Mutations in a helical minibinder against an archaeal DUF86 protein

The target is a DUF86 domain-containing protein from Archaea, possibly a single domain of it. Every structure and binding effect described here comes from computation, and none has been measured.

Target sequence: MNKRIKDKIQDITIYLKQLSKIKSKTFNEYEKDFKTKAACERYFEKIAEATFDLAILVIKEKNLQIPEQDYEAFNILENEKIINIDLANKLRNMKGMRNIIAHQYGDVDDKIMYATISKGLSRDVKTFLKLVNKIN

Starting design: MSREELKKLAKKLLRFIRNDPELAEELLKTGKRHDWDGSMEVFEEHKKRMKEAGEDEDEKDVNKAIKYILMYMIFNGPNPFDLLNQ

Backbone model:
């Protein structure tokens, strides 16, 4: 396995573990704890960016053309049958959400952020990591 | 989200820019292909055109449309723009 791919998988795994440790059990707890909110937002950003970076590393390893647009990276992986369309859509949505939040200067509704990190983010990213491990 | 809720979402998003057919067509294209950066550029251009026309209230409506997109992304249903012709 490419060392950069292996290191990126390890980074993402650590970020997912840390996010799981810091995430509040309820939205009411989350809403009241500005330190937890800041940490969760930061780790969401780290996970989304590192997952996109991993997609680019896989594209490079397979000697495929680097995409010009972010959404195309997951199209390439889908076309190569590394990920199915359902996972590709979820990863495009995750990266899109990260980009929208950055465009809004980090000003995101607390309910939206809490739902994002609570509803399948970890599962979808872990599935991607397993698929990348399988082919590298 | 149900298919009916997703259809309503897509209609709401297009309604925010309905008086600009060029931007509405571009939103449809970018949304269908999950090019959310492209979709954001459409909304930013719409905000710019509304500001130039002196319609600040439509700018707030664009910010609401962005929130609807974020809500869709959480639930990961069928693509809302694919449902419009059904």

The starting design, an 86-residue minibinder, lies against a mostly helical face of the target. At the end of its second helix and in the following loop, Arg33 and Asp35 meet target Tyr71, while His34 reaches target Asn89, Arg92 and Asn93. Its third helix sets Trp36, Asp37, Met40 and Glu44 along the target stretch from Asn93 to His103. Its fourth helix lays Leu70, Met73 and Ile74 over a nonpolar patch formed by target Met97, Ile100 and Ile112, and Lys67 makes a salt bridge with target Asp109. Each round mutates the running best, initially this design, and is compared with it. Mutations always refer to the binder.

Round 1. Arg33Leu/Met40Thr replaces an arginine that hydrogen-bonds to and rests against target Tyr71, and a methionine in contact with target Ile100. Predicted affinity falls sharply, and the variant has no reliable placement on the target. Leucine cannot supply the hydrogen bond and threonine has less reach than methionine, so either could be responsible.

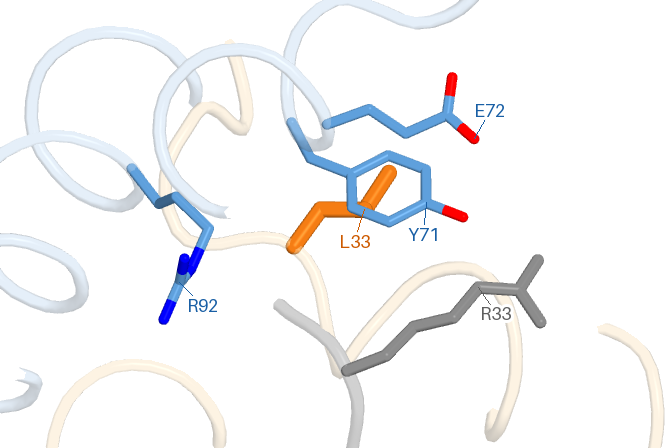
Arg33Leu is overlaid on the earlier pose near target Tyr71, Glu72 and Arg92, with the old side chain in gray, the new one in orange and target residues in blue. Dashes in these pictures mark polar contacts in a single prediction; the description keeps to bonds found in a majority of the models.

Round 2. Asp35Glu/Leu70Val lengthens the loop residue touching target Tyr71 and shortens the leucine lying on target Met97, Ile100 and Ile112. The pair is predicted to be very harmful, leaving the binding mode uncertain. Valine may underfill the nonpolar patch, and it suits a helix less well than leucine does, but the loop mutation could equally be the cause.

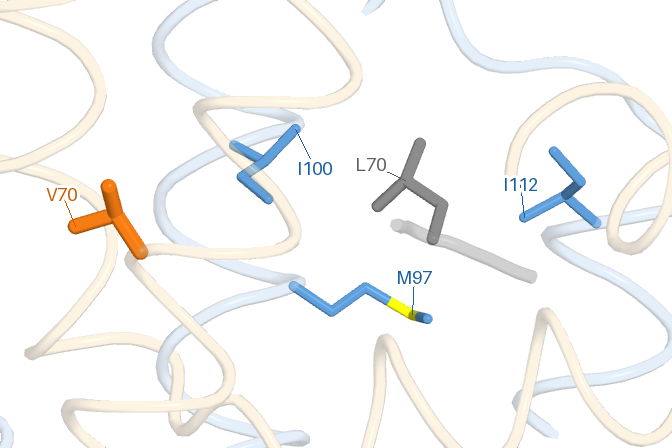
Leu70Val is overlaid on the earlier pose beside target Met97, Ile100 and Ile112.

Round 3. Leu28Glu puts a charge in the second helix, at a position with no lasting contact with the target. The variant is predicted to bind far better and becomes the running best. Glu28 makes no lasting contact either, but the binder shifts. Its Met40 now touches target Asn99 and Tyr105, and hydrogen-bonds to that tyrosine through its backbone. Binder Lys67 leaves target Asp109 and Ile112, and binder Leu70 leaves target Met97. The effect is presumably indirect, perhaps a change in how the binder's helices settle that favors a pose engaging Tyr105.

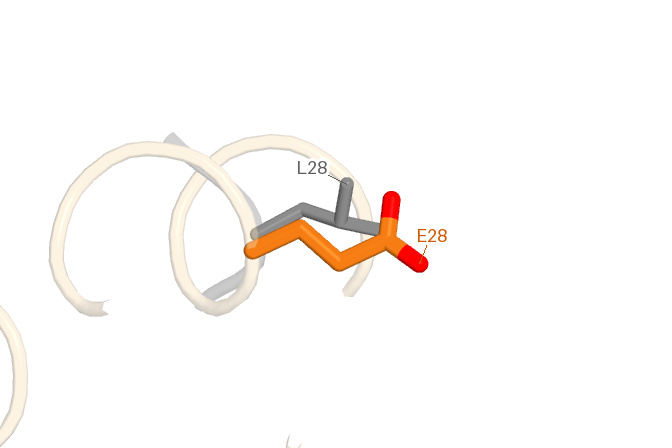
Leu28Glu is shown with no target residue close enough to be drawn.

Round 4. Arg33Gln exchanges the arginine bonded to target Tyr71 for a shorter, neutral, polar side chain. Predicted affinity drops steeply. Gln33 still touches the tyrosine but makes no hydrogen bond, and the pose moves. The salt bridge from binder Lys67 to target Asp109 returns, while binder Met40 loses its links to target Asn99 and Tyr105, and binder Asn63 its bond to the backbone of target Gln104. This partial return to the starting arrangement suggests that Arg33 helps hold the newer pose.

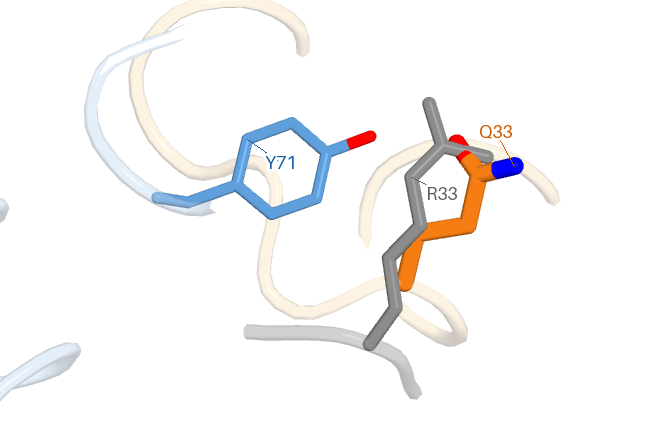
Arg33Gln is shown beside target Tyr71.

Round 5. Met71Trp enlarges a fourth-helix residue that, in the current pose, sits against target Met97, Ile100, Ile101 and Ile112. The mutation is predicted to be harmless but brings no real gain, so Met71 stays. Tryptophan touches the same residues, and the backbone hydrogen bond from binder Met40 to target Tyr105 disappears. The patch seems to accept either large nonpolar side chain without rewarding extra bulk.

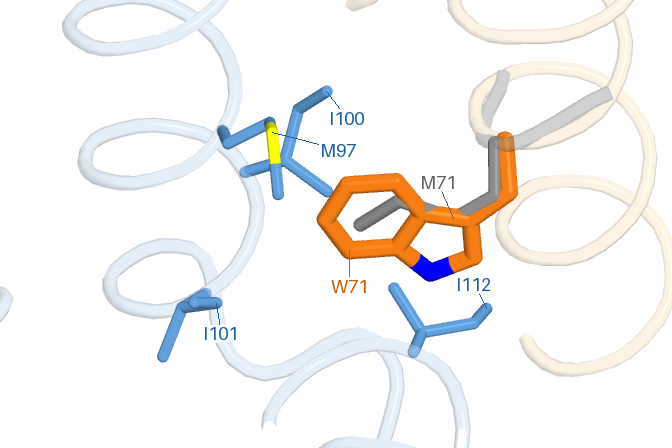
Met71Trp is shown among target Met97, Ile100, Ile101 and Ile112.

Round 6. Asn63Ile alters a fourth-helix residue that hydrogen-bonds to the backbone of target Gln104 and leans on target Tyr105. This variant is predicted to bind much worse, and no dependable pose emerges. Isoleucine has no polar group to offer the target's backbone, and its branched shape may fit poorly beside the tyrosine.

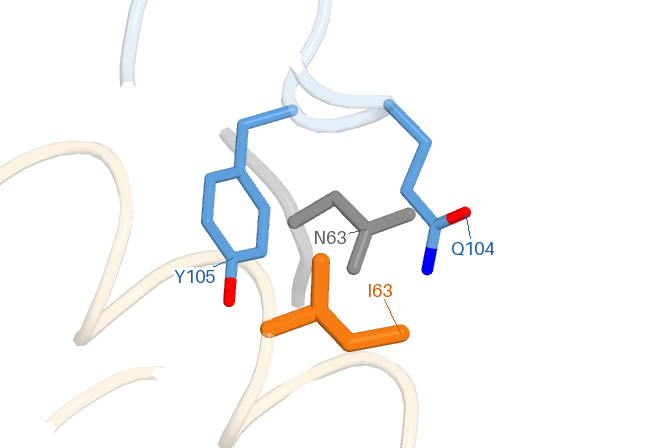
Asn63Ile is overlaid on the earlier pose beside target Gln104 and Tyr105.

Round 7. Arg33Lys keeps the positive charge next to target Tyr71 but trades arginine's flat guanidinium group for an amine. Predicted affinity falls a long way. Like glutamine, lysine touches the ring without a hydrogen bond, and the binder shifts. Its Leu70 gains target Ile112 and its Met73 gains target Asn93 and Gly96, but Met40 parts from target Asn99 and His103, and Asn63 loses its bond to target Gln104. Charge alone appears insufficient, so arginine's reach and bonding geometry probably matter.

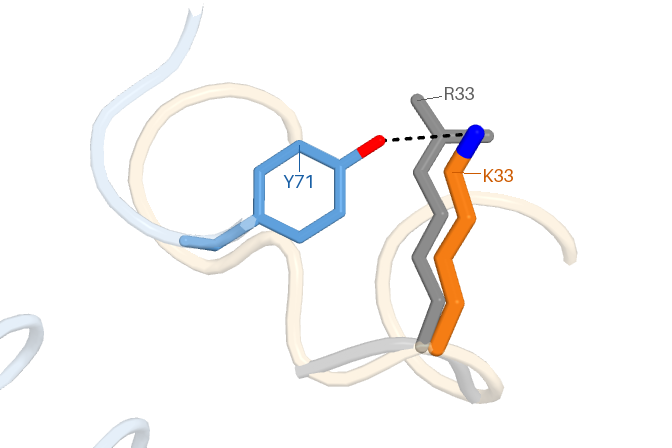
Arg33Lys is shown next to target Tyr71.

Round 8. His34Leu makes a nonpolar residue of the loop histidine, which contacts target Asn89 and Arg92 and hydrogen-bonds to target Asn93. It is predicted to be very harmful, with no trustworthy pose. All of these neighbors are polar, and leucine would probably cover them without offering any bonding partner.

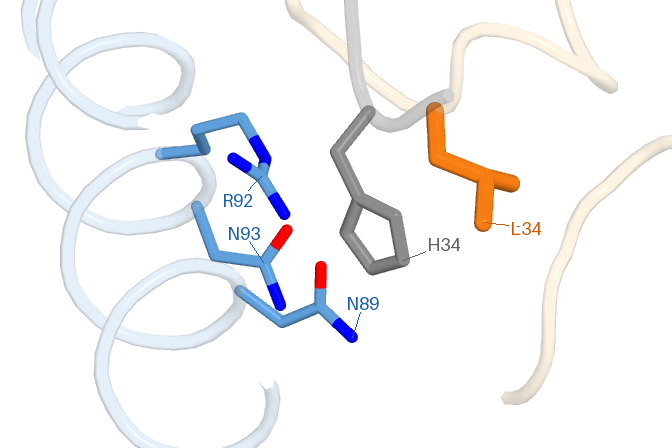
His34Leu is overlaid on the earlier pose near target Asn89, Arg92 and Asn93.

Round 9. Arg33Pro places a proline at the end of the second helix, where arginine meets target Tyr71. The variant is predicted to bind far worse and cannot be placed with confidence. Proline lacks the reach and hydrogen bonding of arginine, and its constrained backbone may also distort the entry into the loop.

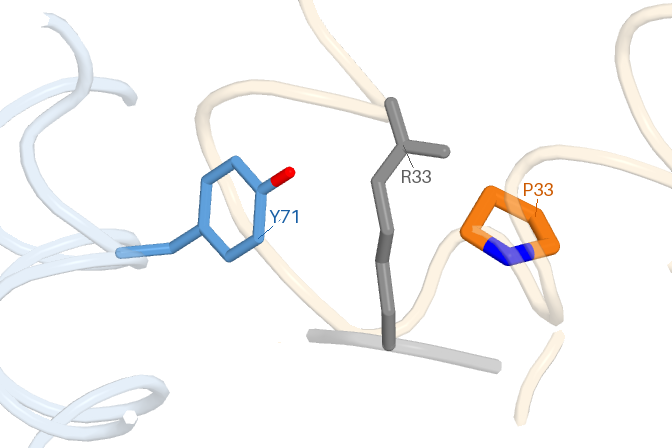
Arg33Pro is overlaid on the earlier pose beside target Tyr71.

Round 10. His34Arg puts a longer, charged side chain in place of the histidine facing target Asn89, Arg92 and Asn93. Predicted affinity rises, and the running best now carries Arg34 along with Glu28. Arginine keeps the contacts with Asn89 and Arg92 but not the hydrogen bond to Asn93, and the backbone bond from binder Met40 to target Tyr105 also goes. These contacts do not explain the gain. Taken with round 8, the result suggests that the position prefers a polar side chain with a flat end, whether or not it bonds to Asn93.

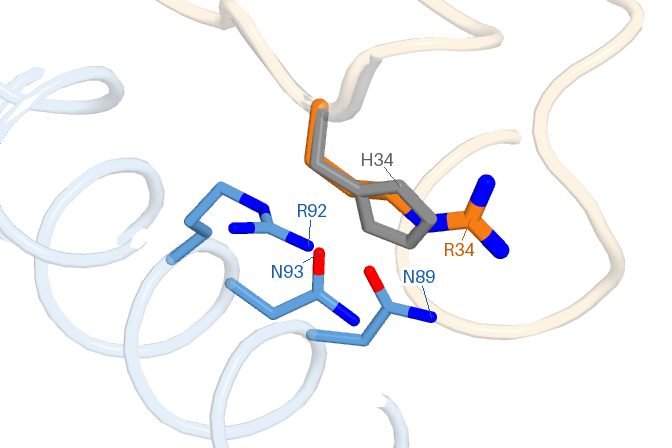
His34Arg is shown with target Asn89, Arg92 and Asn93.

Round 11. Arg34Lys/Asp35Ser changes adjacent loop residues, the first lying against target Asn89 and Arg92 and the second against target Tyr71. A large fall in affinity is predicted, and the pose is no longer well defined. Lysine lacks a flat end group, and serine removes a carboxylate that may help shape the loop, but their effects cannot be separated.

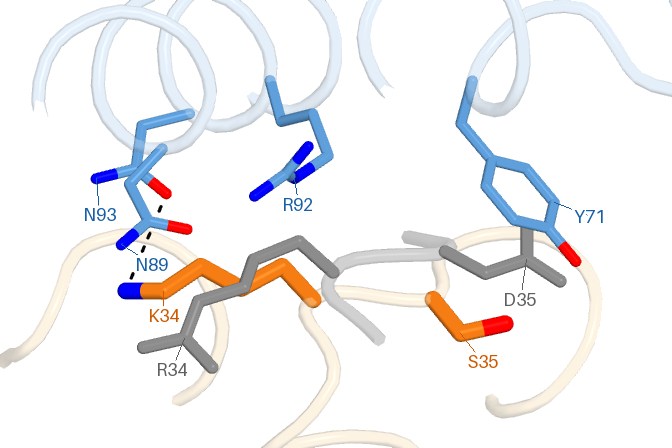
Arg34Lys/Asp35Ser is overlaid on the earlier pose near target Tyr71, Asn89, Arg92 and Asn93.

Round 12. Arg33Trp/Arg34Ser removes both the arginine on target Tyr71 and the one on target Asn89 and Arg92. Together the mutations are predicted to be very harmful, and no convincing complex results. Earlier rounds make the loss of Arg33 a plausible cause, though serine may also be too short to reach the partners of Arg34.

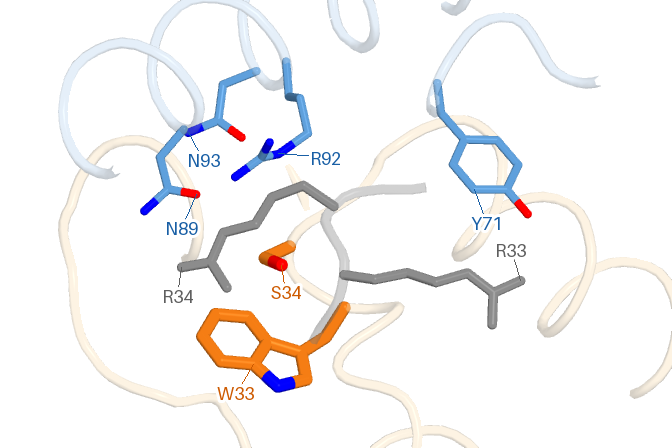
Arg33Trp/Arg34Ser is overlaid on the earlier pose beside target Tyr71, Asn89, Arg92 and Asn93.

Round 13. Asp37Glu extends a third-helix residue that touches and hydrogen-bonds to target Asn99, close to the like charge of target Asp70. The variant is predicted to bind worse. Glutamate preserves the Asn99 interactions but now also presses against Asp70. The extra methylene probably adds repulsion between the carboxylates.

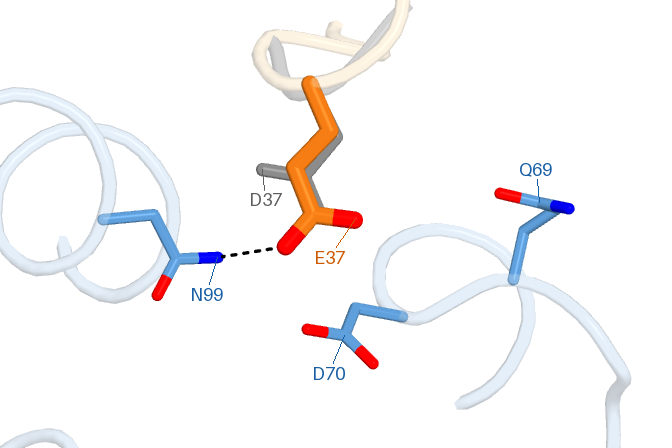
Asp37Glu is shown near target Gln69, Asp70 and Asn99.

Round 14. Lys64Ala/Lys67Gln neutralizes two fourth-helix lysines. Lys64 only grazes target Tyr105, while Lys67 rests on that ring and hydrogen-bonds to the backbone of target Asp107. The pair is predicted to be helpful, and both mutations join the running best. Ala64 still just brushes the tyrosine, and Gln67 keeps both the ring contact and the backbone bond, which needs no charge. The unchanged contacts leave the gain unexplained, and neither mutation can be credited alone.

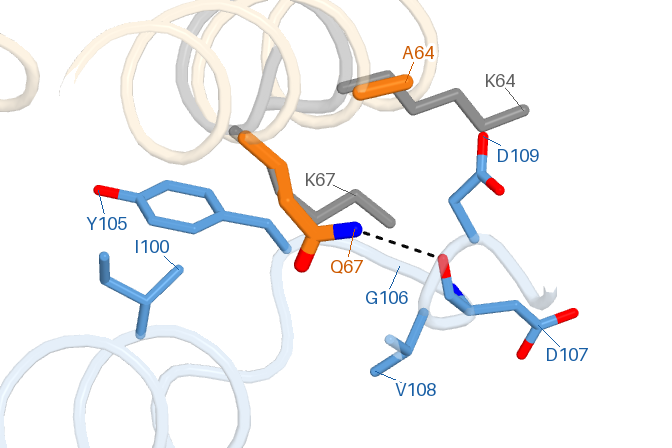
Lys64Ala/Lys67Gln is shown with target Ile100, Tyr105, Gly106, Asp107, Val108 and Asp109.

Round 15. Phe43Ser removes an aromatic ring from the third helix, at a position with no persistent target contact. Predicted affinity falls heavily, and the binder's placement becomes unreliable. No lost contact accounts for this. The phenylalanine may support the binder's own core and so keep its contacting helices aligned.

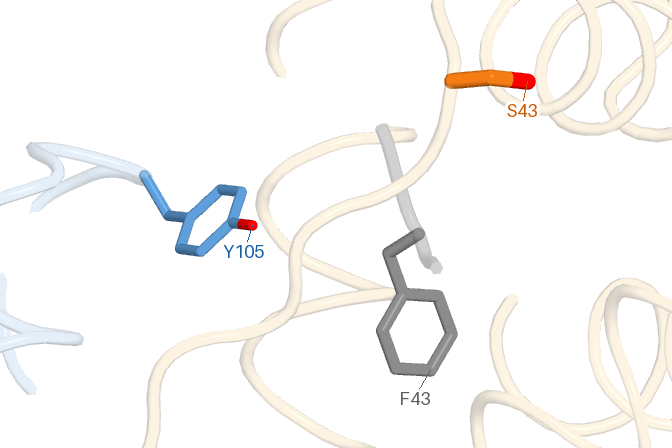
Phe43Ser is overlaid on the earlier pose near target Tyr105.

Round 16. Asp35Trp replaces the small acidic loop residue against target Tyr71 with a bulky aromatic one. It is predicted to bind much worse, with no credible pose. Tryptophan may crowd the tyrosine or disturb a turn that aspartate supports. Glutamate and serine also appeared here in much poorer variants, although always alongside another mutation.

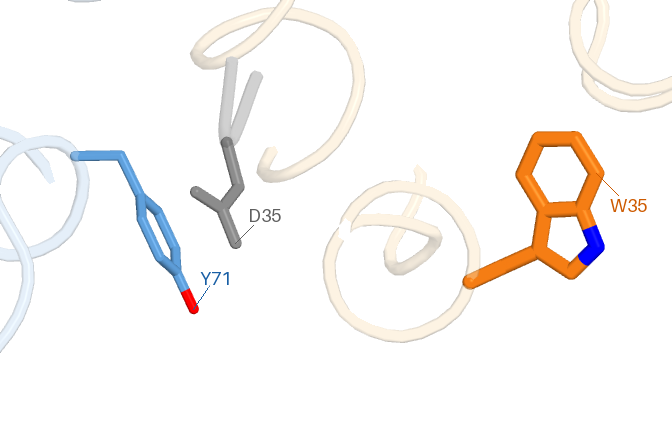
Asp35Trp is overlaid on the earlier pose next to target Tyr71.

The best design overall is the one from round 14, carrying Leu28Glu/His34Arg/Lys64Ala/Lys67Gln. It is predicted to bind far better than the starting design, and its interface is modelled with confidence.

Final design: MSREELKKLAKKLLRFIRNDPELAEELEKTGKRRDWDGSMEVFEEHKKRMKEAGEDEDEKDVNAAIQYILMYMIFNGPNPFDLLNQ

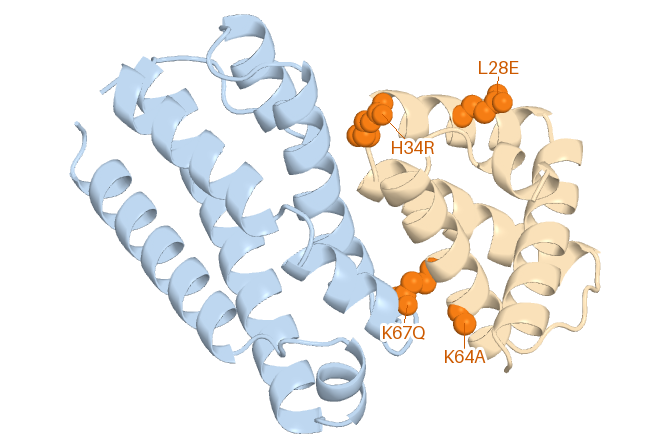
The whole final complex is shown with the target in pale blue, the binder in pale orange and the side chains that differ from the start as orange spheres.

The predictions favor a binder that combines closely fitted polar contacts with nonpolar cover. At target Tyr71 they favor arginine at binder position 33, with a small aspartate at 35. Against target Asn89 and Arg92, position 34 does best with arginine, ahead of histidine. Binder Asp37 bonds to target Asn99 without pressing on Asp70, and Trp36, never varied, meets target Asn93 and Gly96.

In the favored pose, target Tyr105 is surrounded by binder Met40, Glu44, Asn63, Ile66, Gln67 and Leu70. Position 63 prefers asparagine to isoleucine, although its bond to target Gln104 is absent from the final model, and neutral residues serve at 64 and 67. The target's nonpolar surface of Met97, Ile100 and Ile112 takes large hydrophobic side chains, supplied by binder Leu70, Met71, Ile74 and Phe75. Target Asp109 pairs with binder Arg3, a salt bridge that no round tests directly.

The predictions argue against replacing Arg33 even with lysine, putting leucine at 34 or bulk at 35, and lengthening the acid at 37. They also favor glutamate at 28 and keeping Phe43, both of which strongly affect predicted binding without steadily touching the target.